The target is a thiamine-binding protein domain-containing protein from Actinomycetota.

Target sequence: MARLDFTVEPFHEGRPGAHVTAPVDALSERGVEVDFGAFGTSCEIDPDALPEAIADVVRAAFANGATRLTIEVAGGDGESA

Starting antibody Fv, with heavy (HC) and light (LC) chains each numbered sequentially: VH: QVQLQESGPGLVKPSETLSLTCTVSGFSVSEITVHWVRQAPGKGLEWLGVIYITGRTNYNTPFTSRLTISVDTSKNQFSLKLSSVTAADTAVYYCARSRELALEHWGQGTLVTVSS VL: EIVLTQSPDFQSVTPKEKVTITCRASQSVDVFLHWYQQKPDQSPKLLIKHASELESGIPSRFSGSGSGTDFTLTINSLEAEDAATYYCQQSLSTPWTFGQGTKLEIK

All structures and binding effects here were computed rather than measured, so they could be mistaken.

## Candidate 1

Predicted binding after HC Y52R, I53Y and E100R was much weaker. In the starting design, HC Tyr52 lay against target residues Ser28 to Gly31, HC Ile53 shared a backbone hydrogen bond with target Glu29, and the HC Glu100 backbone bonded to target Asp25. The variant could not be placed reliably, so the cause stayed unclear.

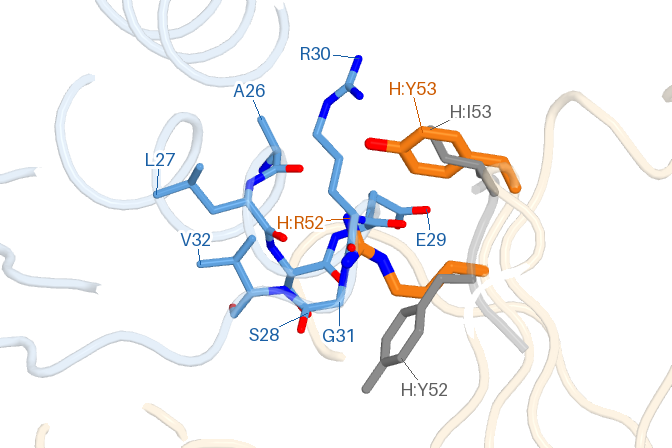
HC Y52R and I53Y overlaid on the earlier pose near target Ser28 to Gly31, with old side chains gray, new ones orange and target residues blue. Dashes in these pictures mark polar contacts in a single prediction; the text goes by what most predictions agree on, which may be fewer bonds.

## Candidate 2

The model suggested that HC L101N with LC S93R and T94R raised affinity. HC Asn101 traded some of leucine's packing for hydrogen bonds to target Asp25 and Ser28. LC Arg93, replacing a serine with little contact, formed a salt bridge with target Asp35 and bonded to the target Val34 backbone. LC Arg94 added a salt bridge to target Glu33, already the threonine's partner, and reached the target Gly31 backbone.

Matching this acidic stretch with positive charge plausibly helped, though no substitution was tested alone. This became the parent sequence.

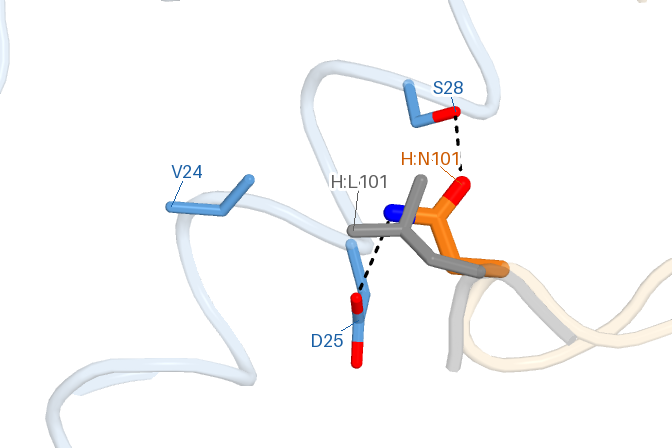
HC L101N beside target Val24, Asp25 and Ser28.

## Candidate 3

For this binder, HC S98Q helped predicted binding greatly. HC Ser98 had hydrogen-bonded to target Glu29, whereas the longer glutamine reached target Ser28. HC Tyr52 and Ile53 also regained contact with target Glu29, suggesting a better seat against the helix. The substitution was carried forward.

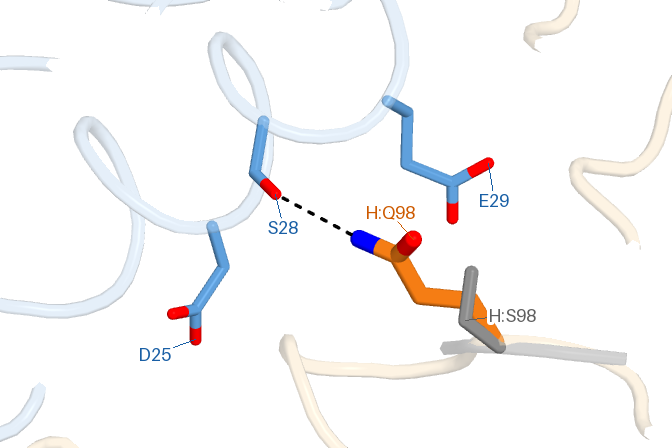
HC S98Q with target Asp25, Ser28 and Glu29.

## Candidate 4

With HC Y52S plus LC H50Y and R94H, binding was expected to fall far below that of the parent sequence. No dependable pose emerged. Possible costs were the HC Tyr52 ring's packing over target Glu29 to Gly31, the LC His50 bond to target Asp25, and the LC Arg94 salt bridge.

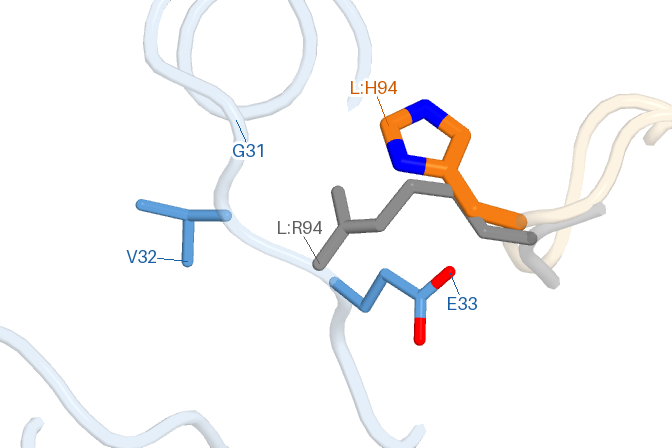
LC R94H overlaid on the earlier pose near target Gly31, Val32 and Glu33.

## Candidate 5

Computed binding after HC E100R, N101L and E104D was about the same. HC Leu101 packed against target Val24, Asp25 and Ser28 in place of asparagine's side-chain bonds. Target Asp25 lost its bond to LC His50 but gained bonds to HC Gln98 and the HC Arg100 backbone, apparently an even trade. HC position 104 made no lasting contact either way, and the parent sequence stayed.

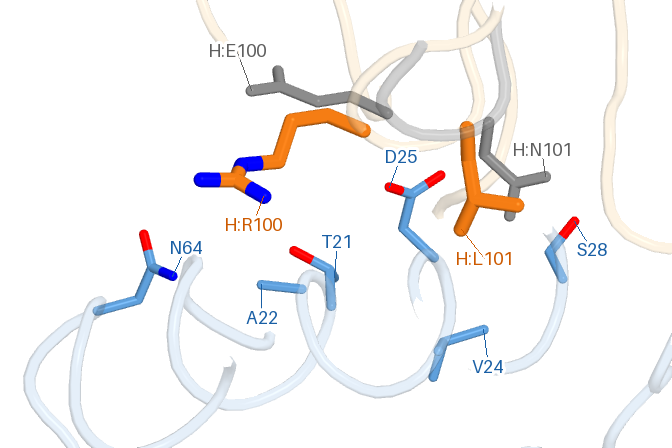
HC N101L and E100R near target Val24, Asp25 and Ser28.

## Candidate 6

The model suggested that HC Y52Q and Q98Y with LC R94Q left affinity far lower. These removed the ring at HC 52, the HC Gln98 amide that bonded to target Ser28, and the charge facing target Glu33. Tyrosine may also have crowded the helix, but there was no trustworthy structure to check.

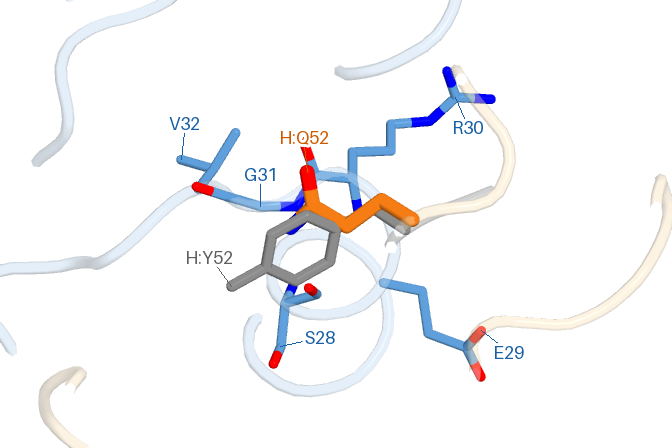
HC Y52Q superimposed on the earlier pose beside target Ser28 to Val32.

## Candidate 7

Together, HC T33D, HC N101F and LC F32H were predicted to hinder binding severely. HC Thr33 had hydrogen-bonded to target Glu29, which would probably repel an aspartate. Phenylalanine could not reproduce the side-chain bonds of HC Asn101, and histidine offered a more polar surface where LC Phe32 had covered target Thr21, Val24 and Phe36. The variant's own contacts were uncertain.

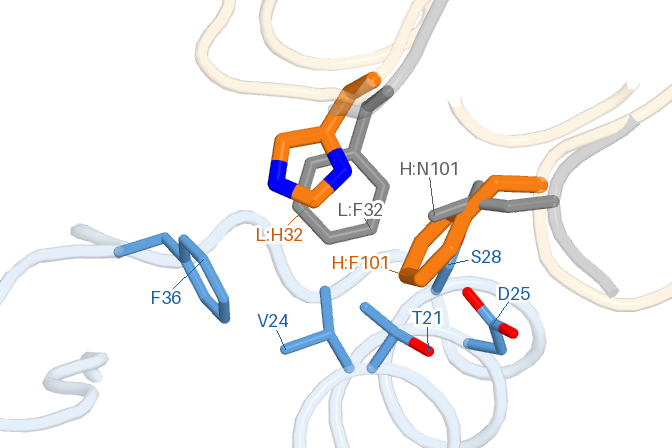
HC N101F and LC F32H overlaid on the earlier pose near target Val24, Asp25 and Phe36.

## Candidate 8

With HC I32Y, binding was expected to stay about level with the parent sequence. Both side chains only grazed target Glu29. HC Thr33 and Gln98 picked up contacts with that glutamate to no clear benefit, and the substitution was not kept.

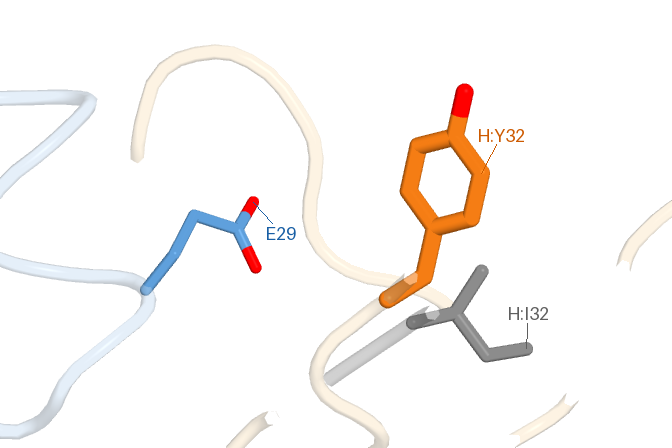
HC I32Y beside target Glu29.

## Candidate 9

Modelled binding after HC I53R, HC Q98N and LC D30N was much weaker. HC Arg53 gained a salt bridge to target Glu29 but gave up isoleucine's packing and backbone bond. The shorter HC Asn98 no longer bonded to target Ser28, while LC Asn30 still rested on target Phe36. The new charge pair apparently could not offset a looser fit along the helix.

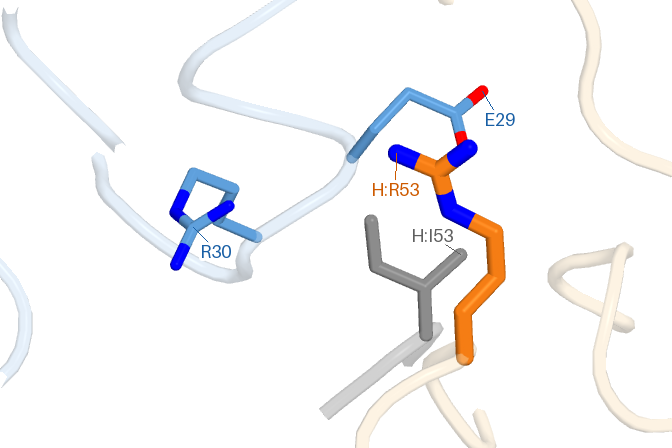
HC I53R with target Glu29 and Arg30.

## Candidate 10

The model suggested that HC R99Q left affinity roughly where it was. Either residue merely brushed target Glu29, so the charge seemed dispensable. New LC contacts with target Arg15 brought no evident gain, and the parent sequence was retained.

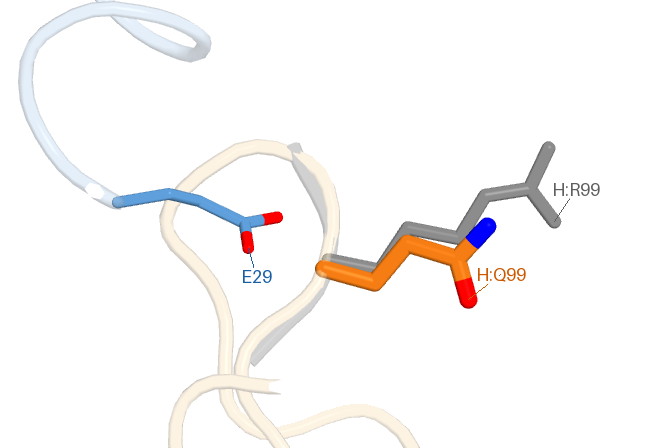
HC R99Q next to target Glu29.

## Candidate 11

For this binder, HC T54S with LC H50F and R93Y strongly hindered predicted binding. No reliable pose was found. Phenylalanine could not supply the LC His50 hydrogen bond to target Asp25, tyrosine lacked the charge that paired LC Arg93 with target Asp35, and serine offered less surface than HC Thr54 against target Arg30. Any of these might have contributed.

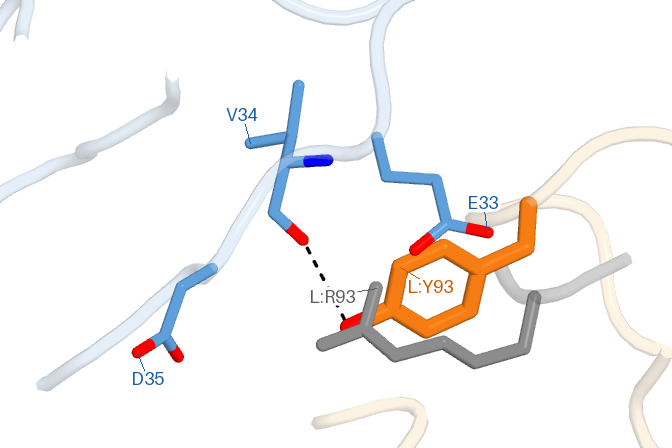
LC R93Y with target Glu33, Val34 and Asp35.

## Candidate 12

Once HC R99G, E100D and N101R were introduced, binding was expected to drop sharply. The pose shifted, leaving HC Arg101 near the like-charged target Arg30 and without asparagine's bonds to target Asp25 and Ser28. HC Gly99 and Asp100 made little or no contact. Repulsion and a more flexible loop were both plausible causes.

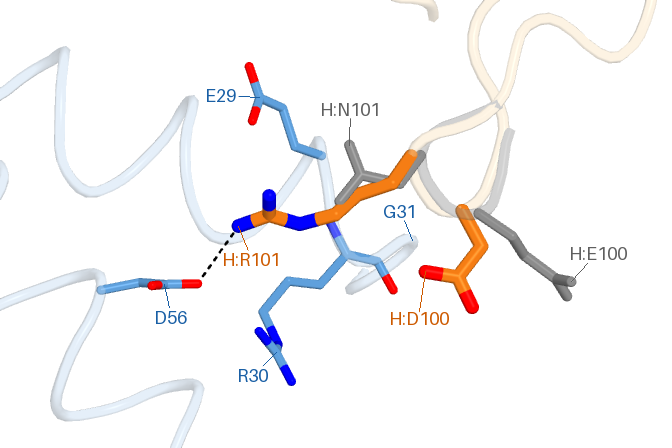
HC N101R and E100D near target Glu29, Arg30 and Gly31, with the old binder laid onto the new pose.

## Candidate 13

Predicted binding after HC E100N, HC N101L and LC R94T was essentially unchanged. LC Thr94 lost the salt bridge but still hydrogen-bonded to target Glu33. Packing by HC Leu101, along with new bonds to target Asp25 from HC Gln98 and the HC Asn100 backbone, may have compensated. None of the substitutions was kept.

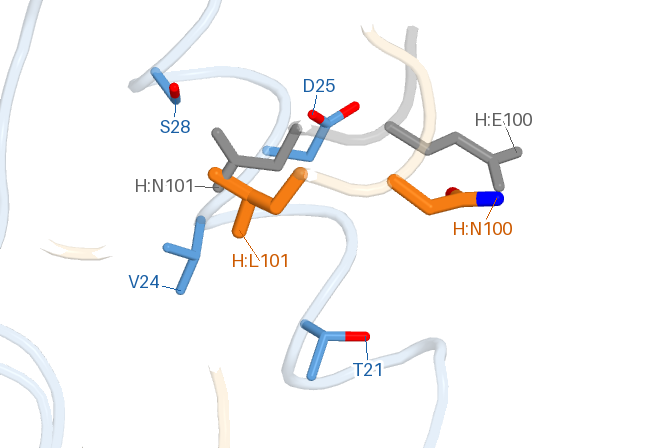
HC N101L and E100N beside target Val24, Asp25 and Ser28.

## Candidate 14

The model suggested that HC E100F with LC D30E and V31I left affinity higher than before. The larger LC Ile31 reached target Phe36 as well as Pro16, and LC Glu30 kept aspartate's contact with target Phe36. HC Gln98 and the HC Phe100 backbone gained bonds to target Asp25, while LC His50 lost its own.

That same exchange had appeared in candidates 5 and 13 without benefit, so the extra hydrophobic packing may have mattered more, though it was not isolated. This became the parent sequence.

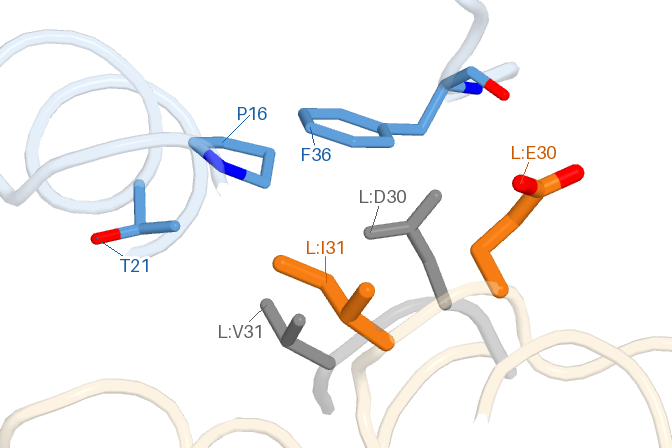
LC V31I and D30E with target Pro16, Thr21 and Phe36.

## Candidate 15

HC I53T, Q98L and N101D were computed to hinder binding badly, and left the pose unresolved. Leucine could not make the HC Gln98 bonds to target Asp25 and Ser28, and HC Asp101 would probably have repelled target Asp25. Threonine also offered less bulk where HC Ile53 had leaned on target Glu29 and Arg30.

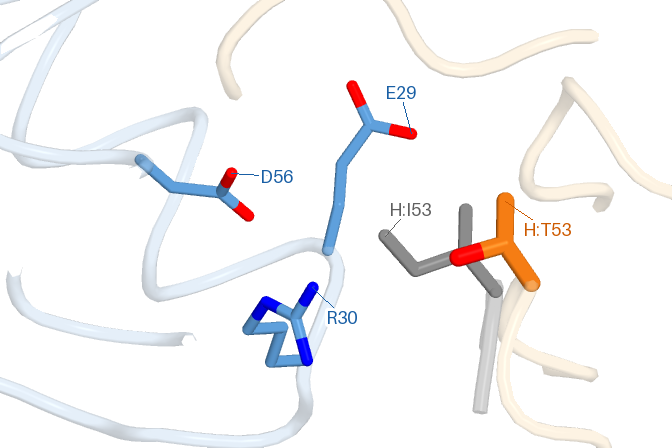
HC I53T overlaid on the earlier pose near target Glu29 and Arg30.

## Candidate 16

With HC N101L plus LC R93S and R94D, binding was expected to decrease steeply. LC Ser93 lost the salt bridge to target Asp35, and LC Asp94 put a negative charge beside target Glu33. HC Leu101 packed as it had in the neutral candidates, which made the LC charge changes the likelier cause.

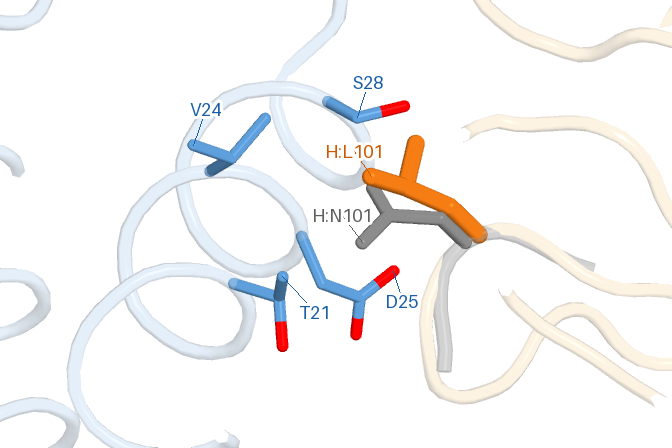
HC N101L among target Thr21, Val24, Asp25 and Ser28.

## Candidate 17

Modelled binding after HC I53Y, HC F100R and LC R94Q was far weaker. HC Arg100 formed a salt bridge with target Asp25, and HC Tyr53 bonded to target Arg30. However, target Glu29 lost its backbone bond with HC 53 and its contacts with HC Thr33, while LC Gln94 kept only a backbone bond to target Glu33. Those losses seemingly outweighed the gains.

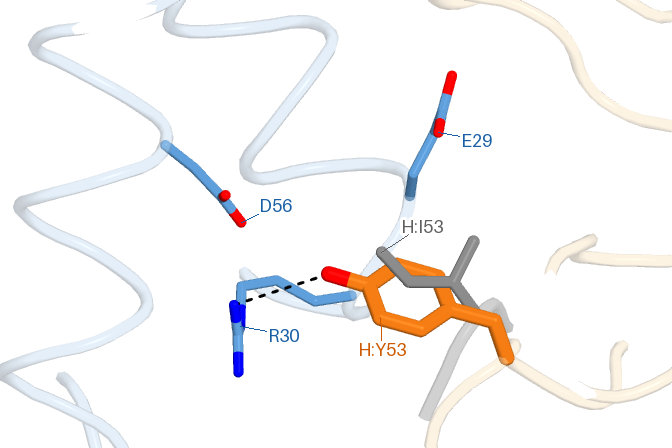
HC I53Y with target Glu29, Arg30 and Asp56.

## Candidate 18

The model suggested that HC N101L and E104D with LC E30Q left affinity much lower. HC Leu101 exchanged asparagine's bonds to the target Thr21 and Asp25 backbone for packing, and HC Thr33 lost a backbone bond to target Glu29. LC Gln30 stayed on target Phe36 and added a hydrogen bond, while HC Asp104 remained unengaged. Both HC substitutions had been tolerated in candidate 5, and the contacts did not explain so large a drop.

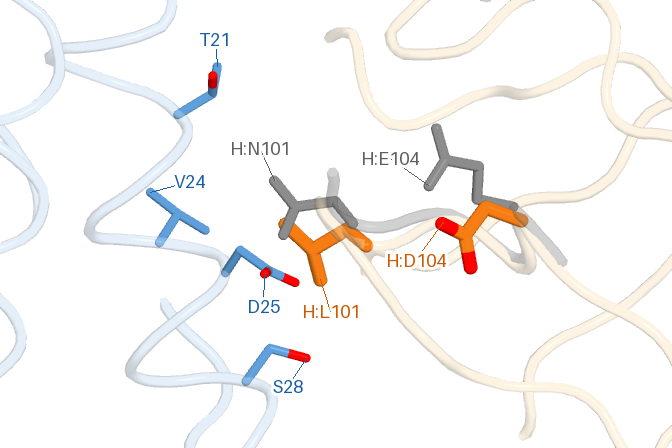
HC N101L and E104D, shown with target Thr21, Val24, Asp25 and Ser28.

## What the predictions favored

The best design was candidate 14, predicted to bind far better than the start. It carried HC S98Q, E100F and L101N, and LC D30E, V31I, S93R and T94R.

Final sequence: VH: QVQLQESGPGLVKPSETLSLTCTVSGFSVSEITVHWVRQAPGKGLEWLGVIYITGRTNYNTPFTSRLTISVDTSKNQFSLKLSSVTAADTAVYYCARQRFNALEHWGQGTLVTVSS VL: EIVLTQSPDFQSVTPKEKVTITCRASQSVEIFLHWYQQKPDQSPKLLIKHASELESGIPSRFSGSGSGTDFTLTINSLEAEDAATYYCQQSLRRPWTFGQGTKLEIK

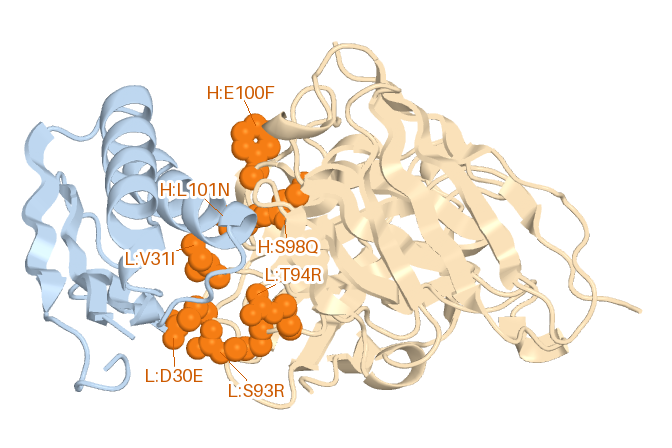
The final complex, with the target pale blue, the binder pale orange and side chains that differ from the start as orange spheres.

Along the target helix, the predictions favored neutral hydrogen-bonding side chains facing Asp25, Ser28 and Glu29: HC Thr33, HC Asn101 and especially HC Gln98, the only gain traced to a single substitution. Leucine was sometimes tolerated at HC 101. Aromatic HC Tyr52 and branched HC Ile53 and Thr54 covered the helix end, while HC Phe100 bonded through its backbone.

Target Glu33 and Asp35 were best matched by LC Arg94 and Arg93, although threonine at LC 94 was tolerated in one combination. The target's hydrophobic Pro16, Val24 and Phe36 suited nonpolar LC Ile31 and Phe32, with LC Glu30 packing alongside.

The warnings came from combined substitutions and were therefore tentative. The predictions argued against acids facing target Asp25, Glu29 or Glu33, arginine at HC 101, replacing HC Tyr52, Ile53 or Gln98, and giving up the hydrogen bonds around target Glu29 for a new salt bridge.